Side-chain edits at the interface of a minibinder and an archaeal SCP2 domain

The starting design was a 70-residue, three-helix minibinder that lay against its target mainly through its first and third helices. The target was an SCP2 sterol-binding domain-containing protein from a Candidatus Helarchaeota archaeon. All structures and binding effects described here were computed, and none was measured.

Target sequence: MDEIKGLVDRIYTDSNLKAEVASWIDKYDGKIIEFQIGESSISVILTKERWKLIEDSYPSPDVTFISSKEVFTDLIKGSLKISQGLKGEKLQVYGNFHDLKEFFEIIKKGR

Starting design: MMTKEEARREMREVKEAFNPFTEELFELMENGDDPASRKRLEEILNSPEYREPQAKLEAVSREFRARFFQ

Computed backbone of the complex, before any changes:
């Protein structure tokens, strides 16, 4: 949970990451990313008008990540590859690969 | 009429069309600049089996965002 808040803060304050997110969402009128980590749901809303974190689920997320907190931490640190998490059924993802890829590239760059 | 829970379910169902491809796509991407991996990744992403759900997700996402993101 705190890792997601820290990521959003880094994206908002780092001009390179902010520009990359802006480029990603430009042609889609925004993106909504939902995290179901352990028992918690967090939604990150990225639009041109607002970048917002909600400590709840959202009705229409473009992307959903489902994992334990420990698996999510390992993915954020880069000690677990996304494909390894999927093969081991430690991670479930729903969404378009382009959106998933953009999100993980942003995570990688913000390490 | 459509509730938030019904919208969540519909979004999930549309996104599930990508599930058969996702693990392979990440494996291919994680192989970096390997030409065979890049070729296979492009083949999947350009296939109608991928592009049709992609177009549907983008349309539904835009519609539901307009409906619920106020």
């Amino acid at each position: 949970m705190d890792e997601i808040k820290g990521l959003v803060d880094r994206i908002y304050t780092d001009s390179n990451l902010k520009a990359e997110v802006a480029s990603w969402i430009d042609k889609y009128d925004g993106k909504i990313i939902e995290f179901q980590i352990g028992e918690s749901s967090i939604s990150v809303i990225l639009t041109k008008e607002r970048w917002k974190l909600i400590e709840d689920s959202y009705p229409s997320p473009d992307v959903t990540f489902i994992s334990s907190k420990e698996v999510f931490t390992d993915l954020i640190k880069g000690s677990l590859k996304i494909s390894q998490g999927l093969k081991g059924e430690k991670l479930q993802v729903y969404g378009n690969f382009h959106d998933l890829k953009e999100f993980f590239e942003i995570i990688k760059k913000g390490r | 009429m459509m509730t938030k829970e019904e919208a969540r379910r519909e979004m999930r169902e549309v996104k599930e069309a990508f599930n058969p491809f996702t693990e392979e796509l990440f494996e291919l991407m994680e192989n970096g600049d390997d030409p065979a991996s890049r070729k296979r990744l492009e083949e999947i992403l350009n296939s109608p089996e991928y592009r049709e759900p992609q177009a549907k997700l983008e349309a539904v996402s835009r519609e539901f965002r307009a409906r619920f993101f106020q």

The first helix ran from the target loop around P59, past target Y94, to a hydrophobic patch where binder F26 met target I82, F97, L100 and F104. Nearby, binder E30 hydrogen-bonded to target I82 and S83. On the third helix, Y50 bonded to target N96 and F97 and R65 formed a salt bridge with target D62, while the binder's tail laid F69 against target I45 and Y58. Each step edited the binder in the current lead, the best design so far, and was compared with that lead.

The first step, L25→F + S61→L + F68→I, ranked worse than the start. F25 added target K101 to its contact with F97, and I68 shifted from target P59 to I32, I45 and Y58. Leucine at 61, however, could not keep serine's hydrogen bond to target D62, and binder R8 lost its salt bridge and hydrogen bonds. The new packing may not have repaid these polar losses.

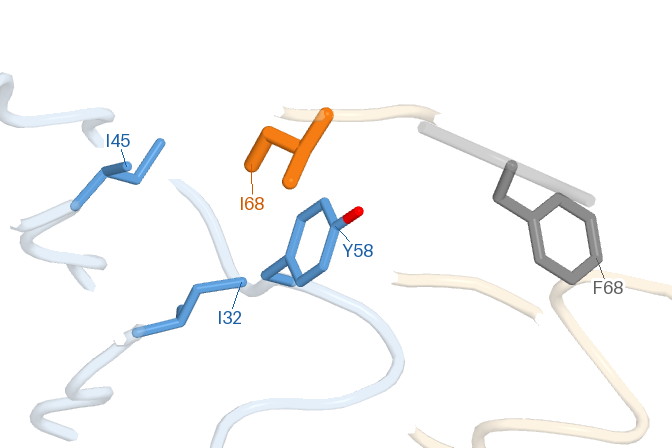
F68→I beside target I32, I45 and Y58, with the old side chain gray, the new one orange and target residues blue. These views use one predicted model apiece and draw its polar contacts as dashes; the text goes by what most predictions agree on, which may be fewer bonds.

E30→Y + R65→S was predicted to weaken binding greatly. The binder could no longer be placed reliably, so its new contacts were unknown. Both edits removed polar anchors: E30 had bonded to target I82 and S83, and R65 to target D62 and the backbone of Y28 and G30.

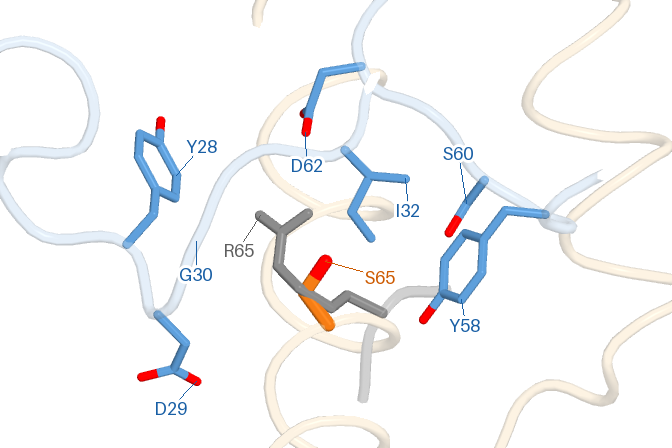
R65→S near target Y28, G30 and D62.

With L45→F + F69→Y, the design ranked lower. F45 touched the same target residues as leucine, F97 and H98. Y69 kept target Y58 and gained P59 but left I45, T47 and R50, perhaps because its hydroxyl suited that site poorly.

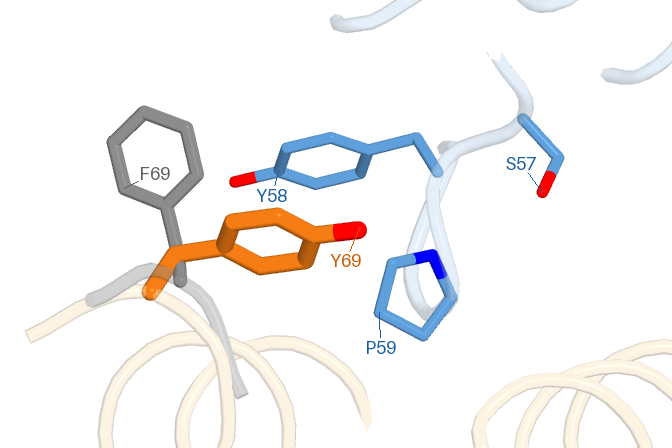
F69→Y near target S57, Y58 and P59.

F26→W + E30→W came out far behind in the prediction, and the binding position became uncertain. Bulky indoles a helical turn apart may have crowded the surface around target I82, and W30 lacked the carboxylate that had suited target S83.

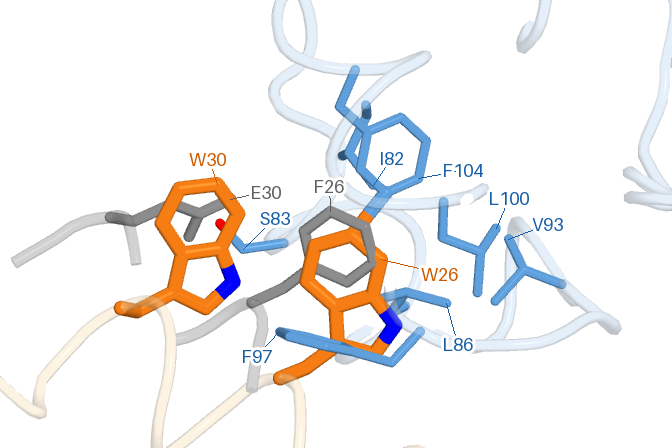
F26→W + E30→W near target I82, S83, F97 and L100.

F18→Y + R62→T ranked worse. Residue 18 moved from target G95 and N96 to V93 and Y94, while the short, neutral T62 gave up arginine's salt bridge with target D29. Binder R8 also lost its polar contacts, leaving several possible causes.

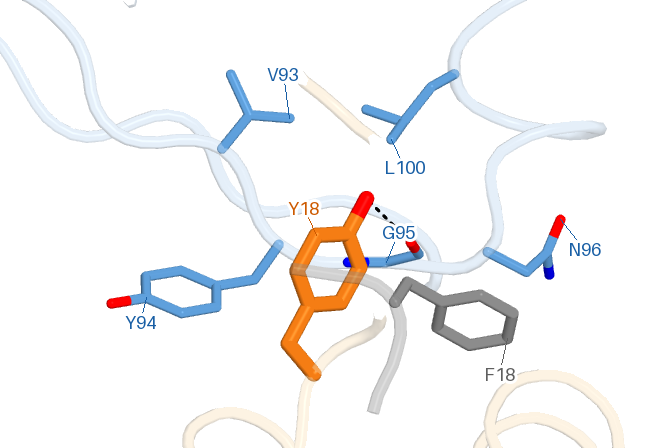
F18→Y beside target V93, Y94, G95 and N96.

K4→R + R8→F + F18→N was predicted to be deleterious. R4 only grazed target P59, and F8 found no lasting partner where arginine had engaged target E34, Y58 and P59. N18 merely brushed target G95, having lost the ring that covered G95 and N96. The first helix thus appeared to loosen at several points.

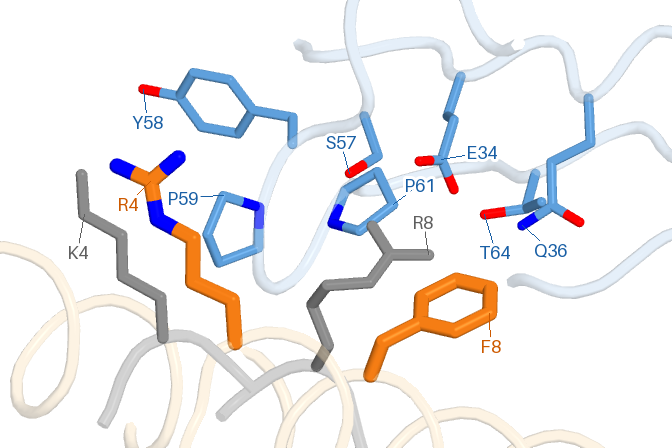
R8→F and K4→R near target E34, Y58 and P59.

A17→L + Q54→E ranked better and became the current lead. Residue 17 had no stable target contact in either form. Q54 had only skimmed target N96 and H98, whereas E54 lay against N96 and hydrogen-bonded to it. A carboxylate is a good acceptor for an asparagine amide and offered a plausible explanation, though leucine could have helped by stabilizing its helix.

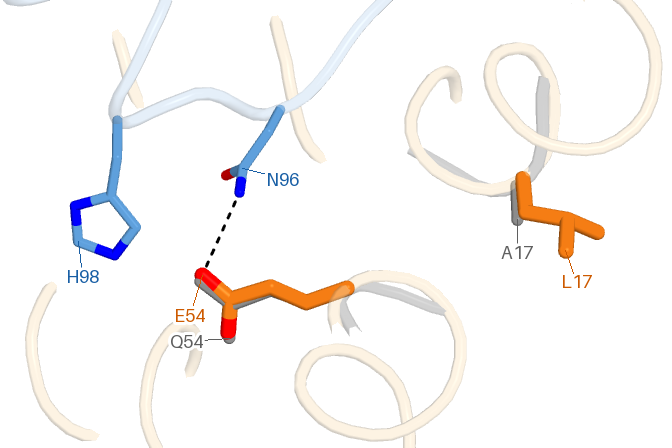
Q54→E and A17→L, shown with target N96 and H98.

Added to this lead, M11→S + P35→A + F64→I came out ahead in the prediction and was carried forward. Methionine had simply rested on target S60, while the small, polar S11 also hydrogen-bonded to it. I64 extended phenylalanine's contact with target S60 to Y58 and P59, and binder A7 reached P59. Smaller side chains may have let the helices settle closer to this loop. A35, on the second helix, stayed clear of the target, as proline had.

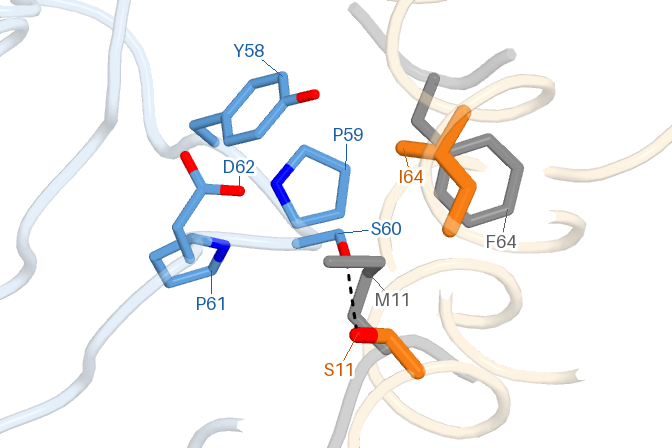
M11→S and F64→I around target Y58, P59 and S60.

L25→K + I64→V ranked far lower than the new lead. K25 still lay on target F97 but brought a charge to a hydrophobic contact. V64, one carbon shorter than isoleucine, kept target P59 and S60 and lost Y58. Either change could have been costly.

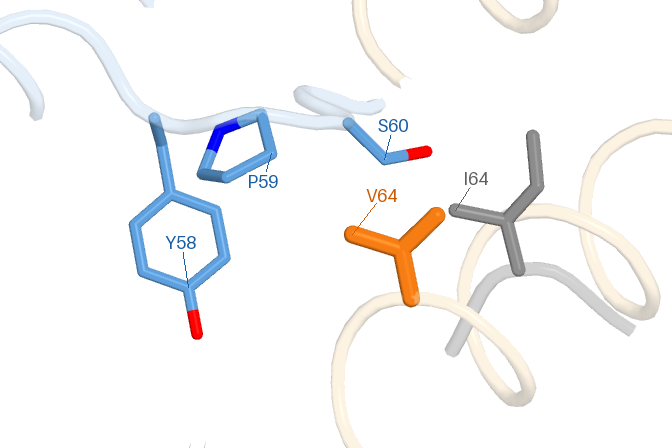
I64→V beside target Y58, P59 and S60.

N31→T + Y50→V was predicted to be strongly deleterious. N31, at the end of the first helix, had hydrogen-bonded to target K81 and S83, but threonine hardly reached K81. V50 touched target F97 yet had no hydroxyl to bond to its backbone, and binder F26 lost contact with F97 as well.

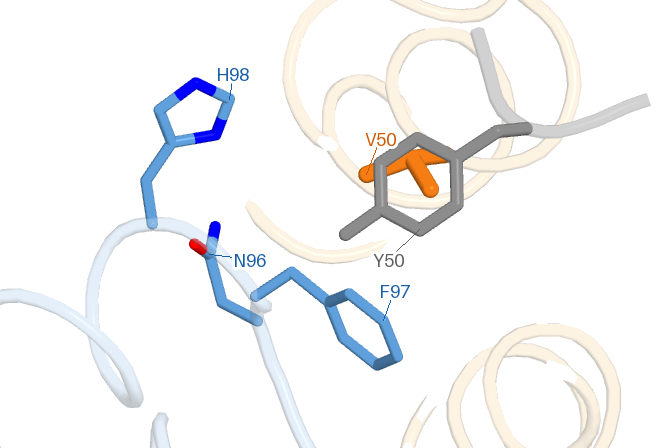
Y50→V near target N96, F97 and H98.

The design carrying K15→H + F26→S ranked much worse. H15 preserved lysine's hydrogen bond to the target P61 backbone and its contact with Y94. S26 retained only target S83, leaving I82, L86, F97, L100 and F104 without the phenyl ring. Uncovering this hydrophobic patch was the likelier cause.

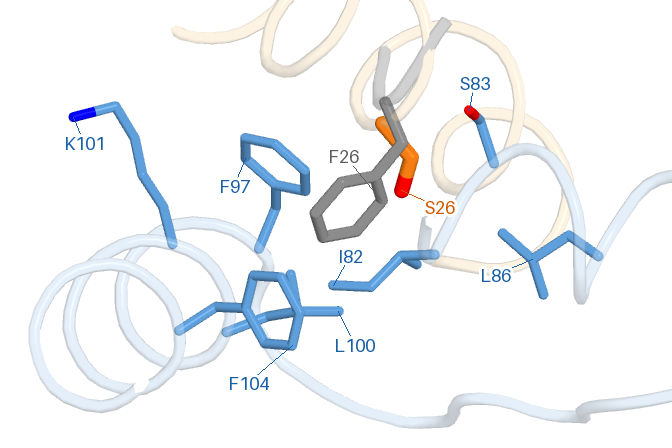
F26→S facing target I82, S83, L86, F97, L100 and F104.

E16→L + E30→K fell far behind in the prediction. L16 made firmer contact with target Y94 than glutamate had, but K30 lost the hydrogen bonds to target I82 and S83. Lysine cannot accept bonds from backbone NH groups, and target K81 may have repelled it. Together with the tyrosine and tryptophan variants, this suggested a need for an acceptor at 30, though none isolated the position.

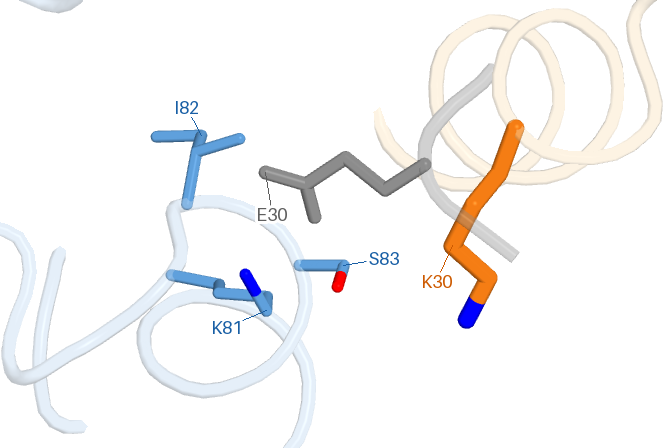
E30→K near target K81, I82 and S83.

K15→E + F26→W ranked lower. E15 stayed on target Y94 but could not donate a hydrogen bond to the P61 backbone. W26 touched the same target residues as phenylalanine, so the patch apparently could accommodate an indole. This hinted that the earlier double-tryptophan result owed much to E30→W or to the combination.

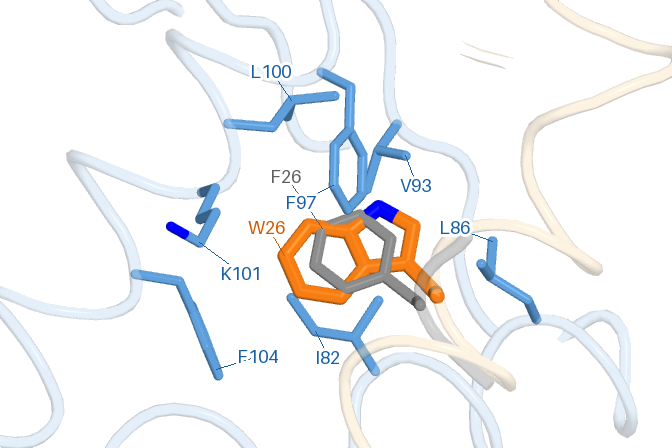
F26→W among target I82, L86, F97, L100 and F104.

For Y50→S + E54→N, the prediction was much weaker binding. Serine has a hydroxyl but lacks tyrosine's reach, and it touched target F97 without bonding to the backbone. N54 rested on target N96 and lost the hydrogen bond that E54 made to target H98 in this lead. As with valine at 50, binder F26 came away from F97, suggesting that tyrosine helped seat the neighboring interface.

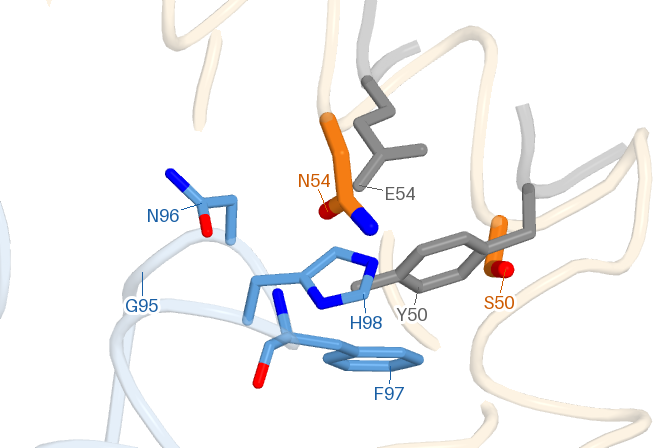
Y50→S + E54→N beside target N96, F97 and H98.

F26→L + I64→K ranked far worse. Leucine kept the ring's hydrophobic partners and lost only target S83, so its contacts explained little. K64 held target S60 but left Y58 and P59, and binder S11 and S61 lost their hydrogen bonds to S60. A charged side chain may have disturbed the fit around this loop.

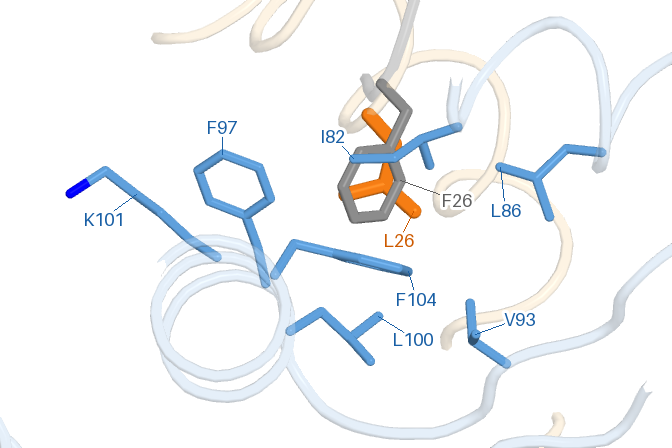
F26→L among target I82, L86, F97, L100 and F104.

K15→R + M29→H was predicted to strengthen binding, and it became the current lead. R15 lay along target P61 and Y94, exchanging lysine's bond to the P61 backbone for one to T64. H29 kept methionine's contacts with target F97 and K101 and added a hydrogen bond to target E105. Both side chains combine a flat face with hydrogen-bond donors, which probably suited these mixed surfaces, although their contributions could not be separated.

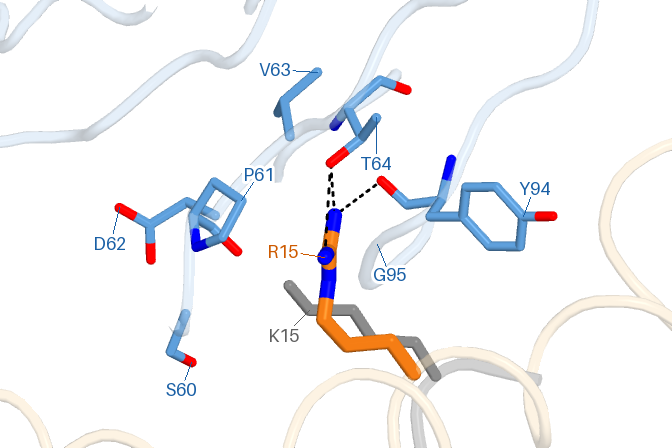
K15→R beside target P61, T64 and Y94.

Against this lead, R8→I + E23→L ranked lower. I8 remained on target P59 but could not keep arginine's hydrogen bond to target S57. L23 traded target L86 for S83 and stayed beside K87, whose positive charge had presumably favored glutamate.

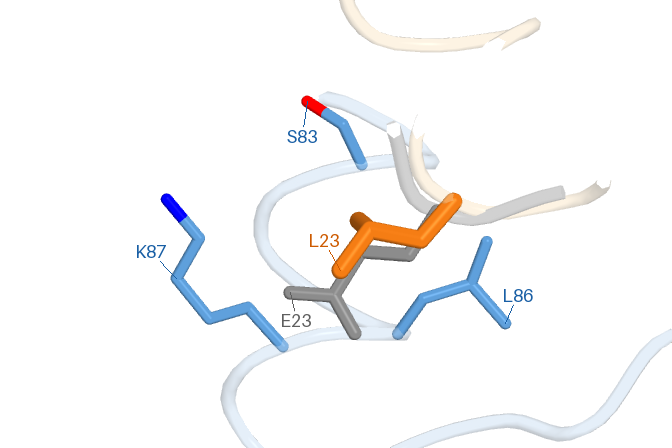
E23→L near target S83, L86 and K87.

N19→L + F69→L was predicted to weaken binding sharply. L19 settled on target Y94, which asparagine had scarcely touched. L69 kept only target Y58, where the ring had also reached I32, I45 and I54. The loss of this hydrophobic cover probably outweighed the added contact.

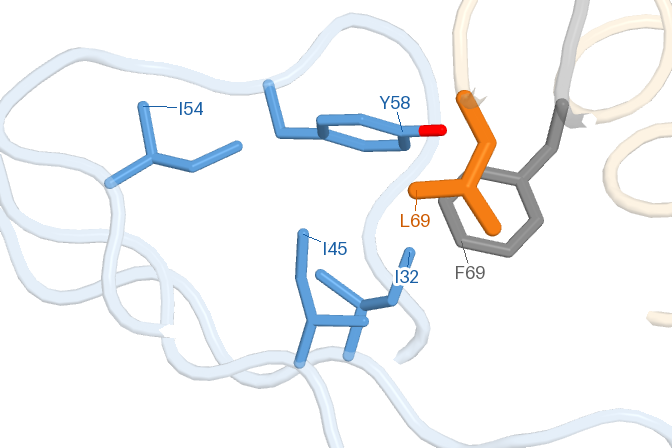
F69→L near target I32, I45, I54 and Y58.

The best design overall carried M11→S + K15→R + A17→L + M29→H + P35→A + Q54→E + F64→I. It ranked far better than the start, and its interface was predicted with confidence.

Final design: MMTKEEARRESREVRELFNPFTEELFELHENGDDAASRKRLEEILNSPEYREPEAKLEAVSREIRARFFQ

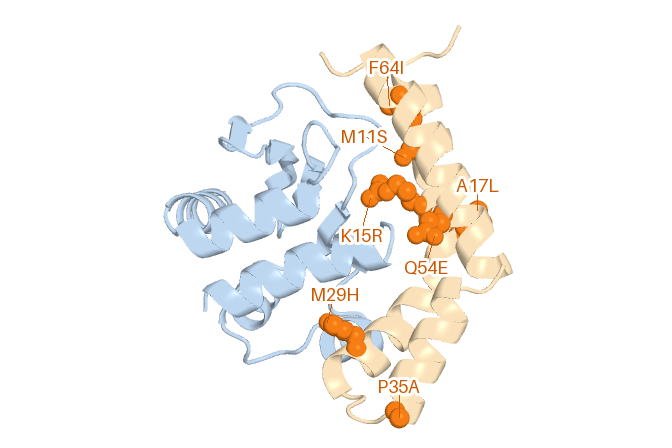
The final complex, with the target pale blue, the binder pale orange and the side chains that differ from the start as orange spheres.

Because every step combined edits, preferences at single positions remained inferences. The predictions favored phenylalanine at binder position 26, on the target patch of I82, L86, F97 and L100, and at 69, against target I32, I45, I54 and Y58. Around these, they favored precisely placed polar groups: binder E30 and N31 at target K81 to S83, binder Y50 and E54 at target N96 and F97, and binder R65 at target D62. The target loop from S57 to P61 was best matched by arginine at 8, a small serine at 11 and isoleucine at 64, while binder R15 and H29 paired packing with hydrogen bonds to target T64 and E105. The predictions argued against shrinking the aromatics at 26, 50 and 69, replacing the glutamate at 30, putting lysine at 25 or 64, and trading established polar contacts for hydrophobic bulk.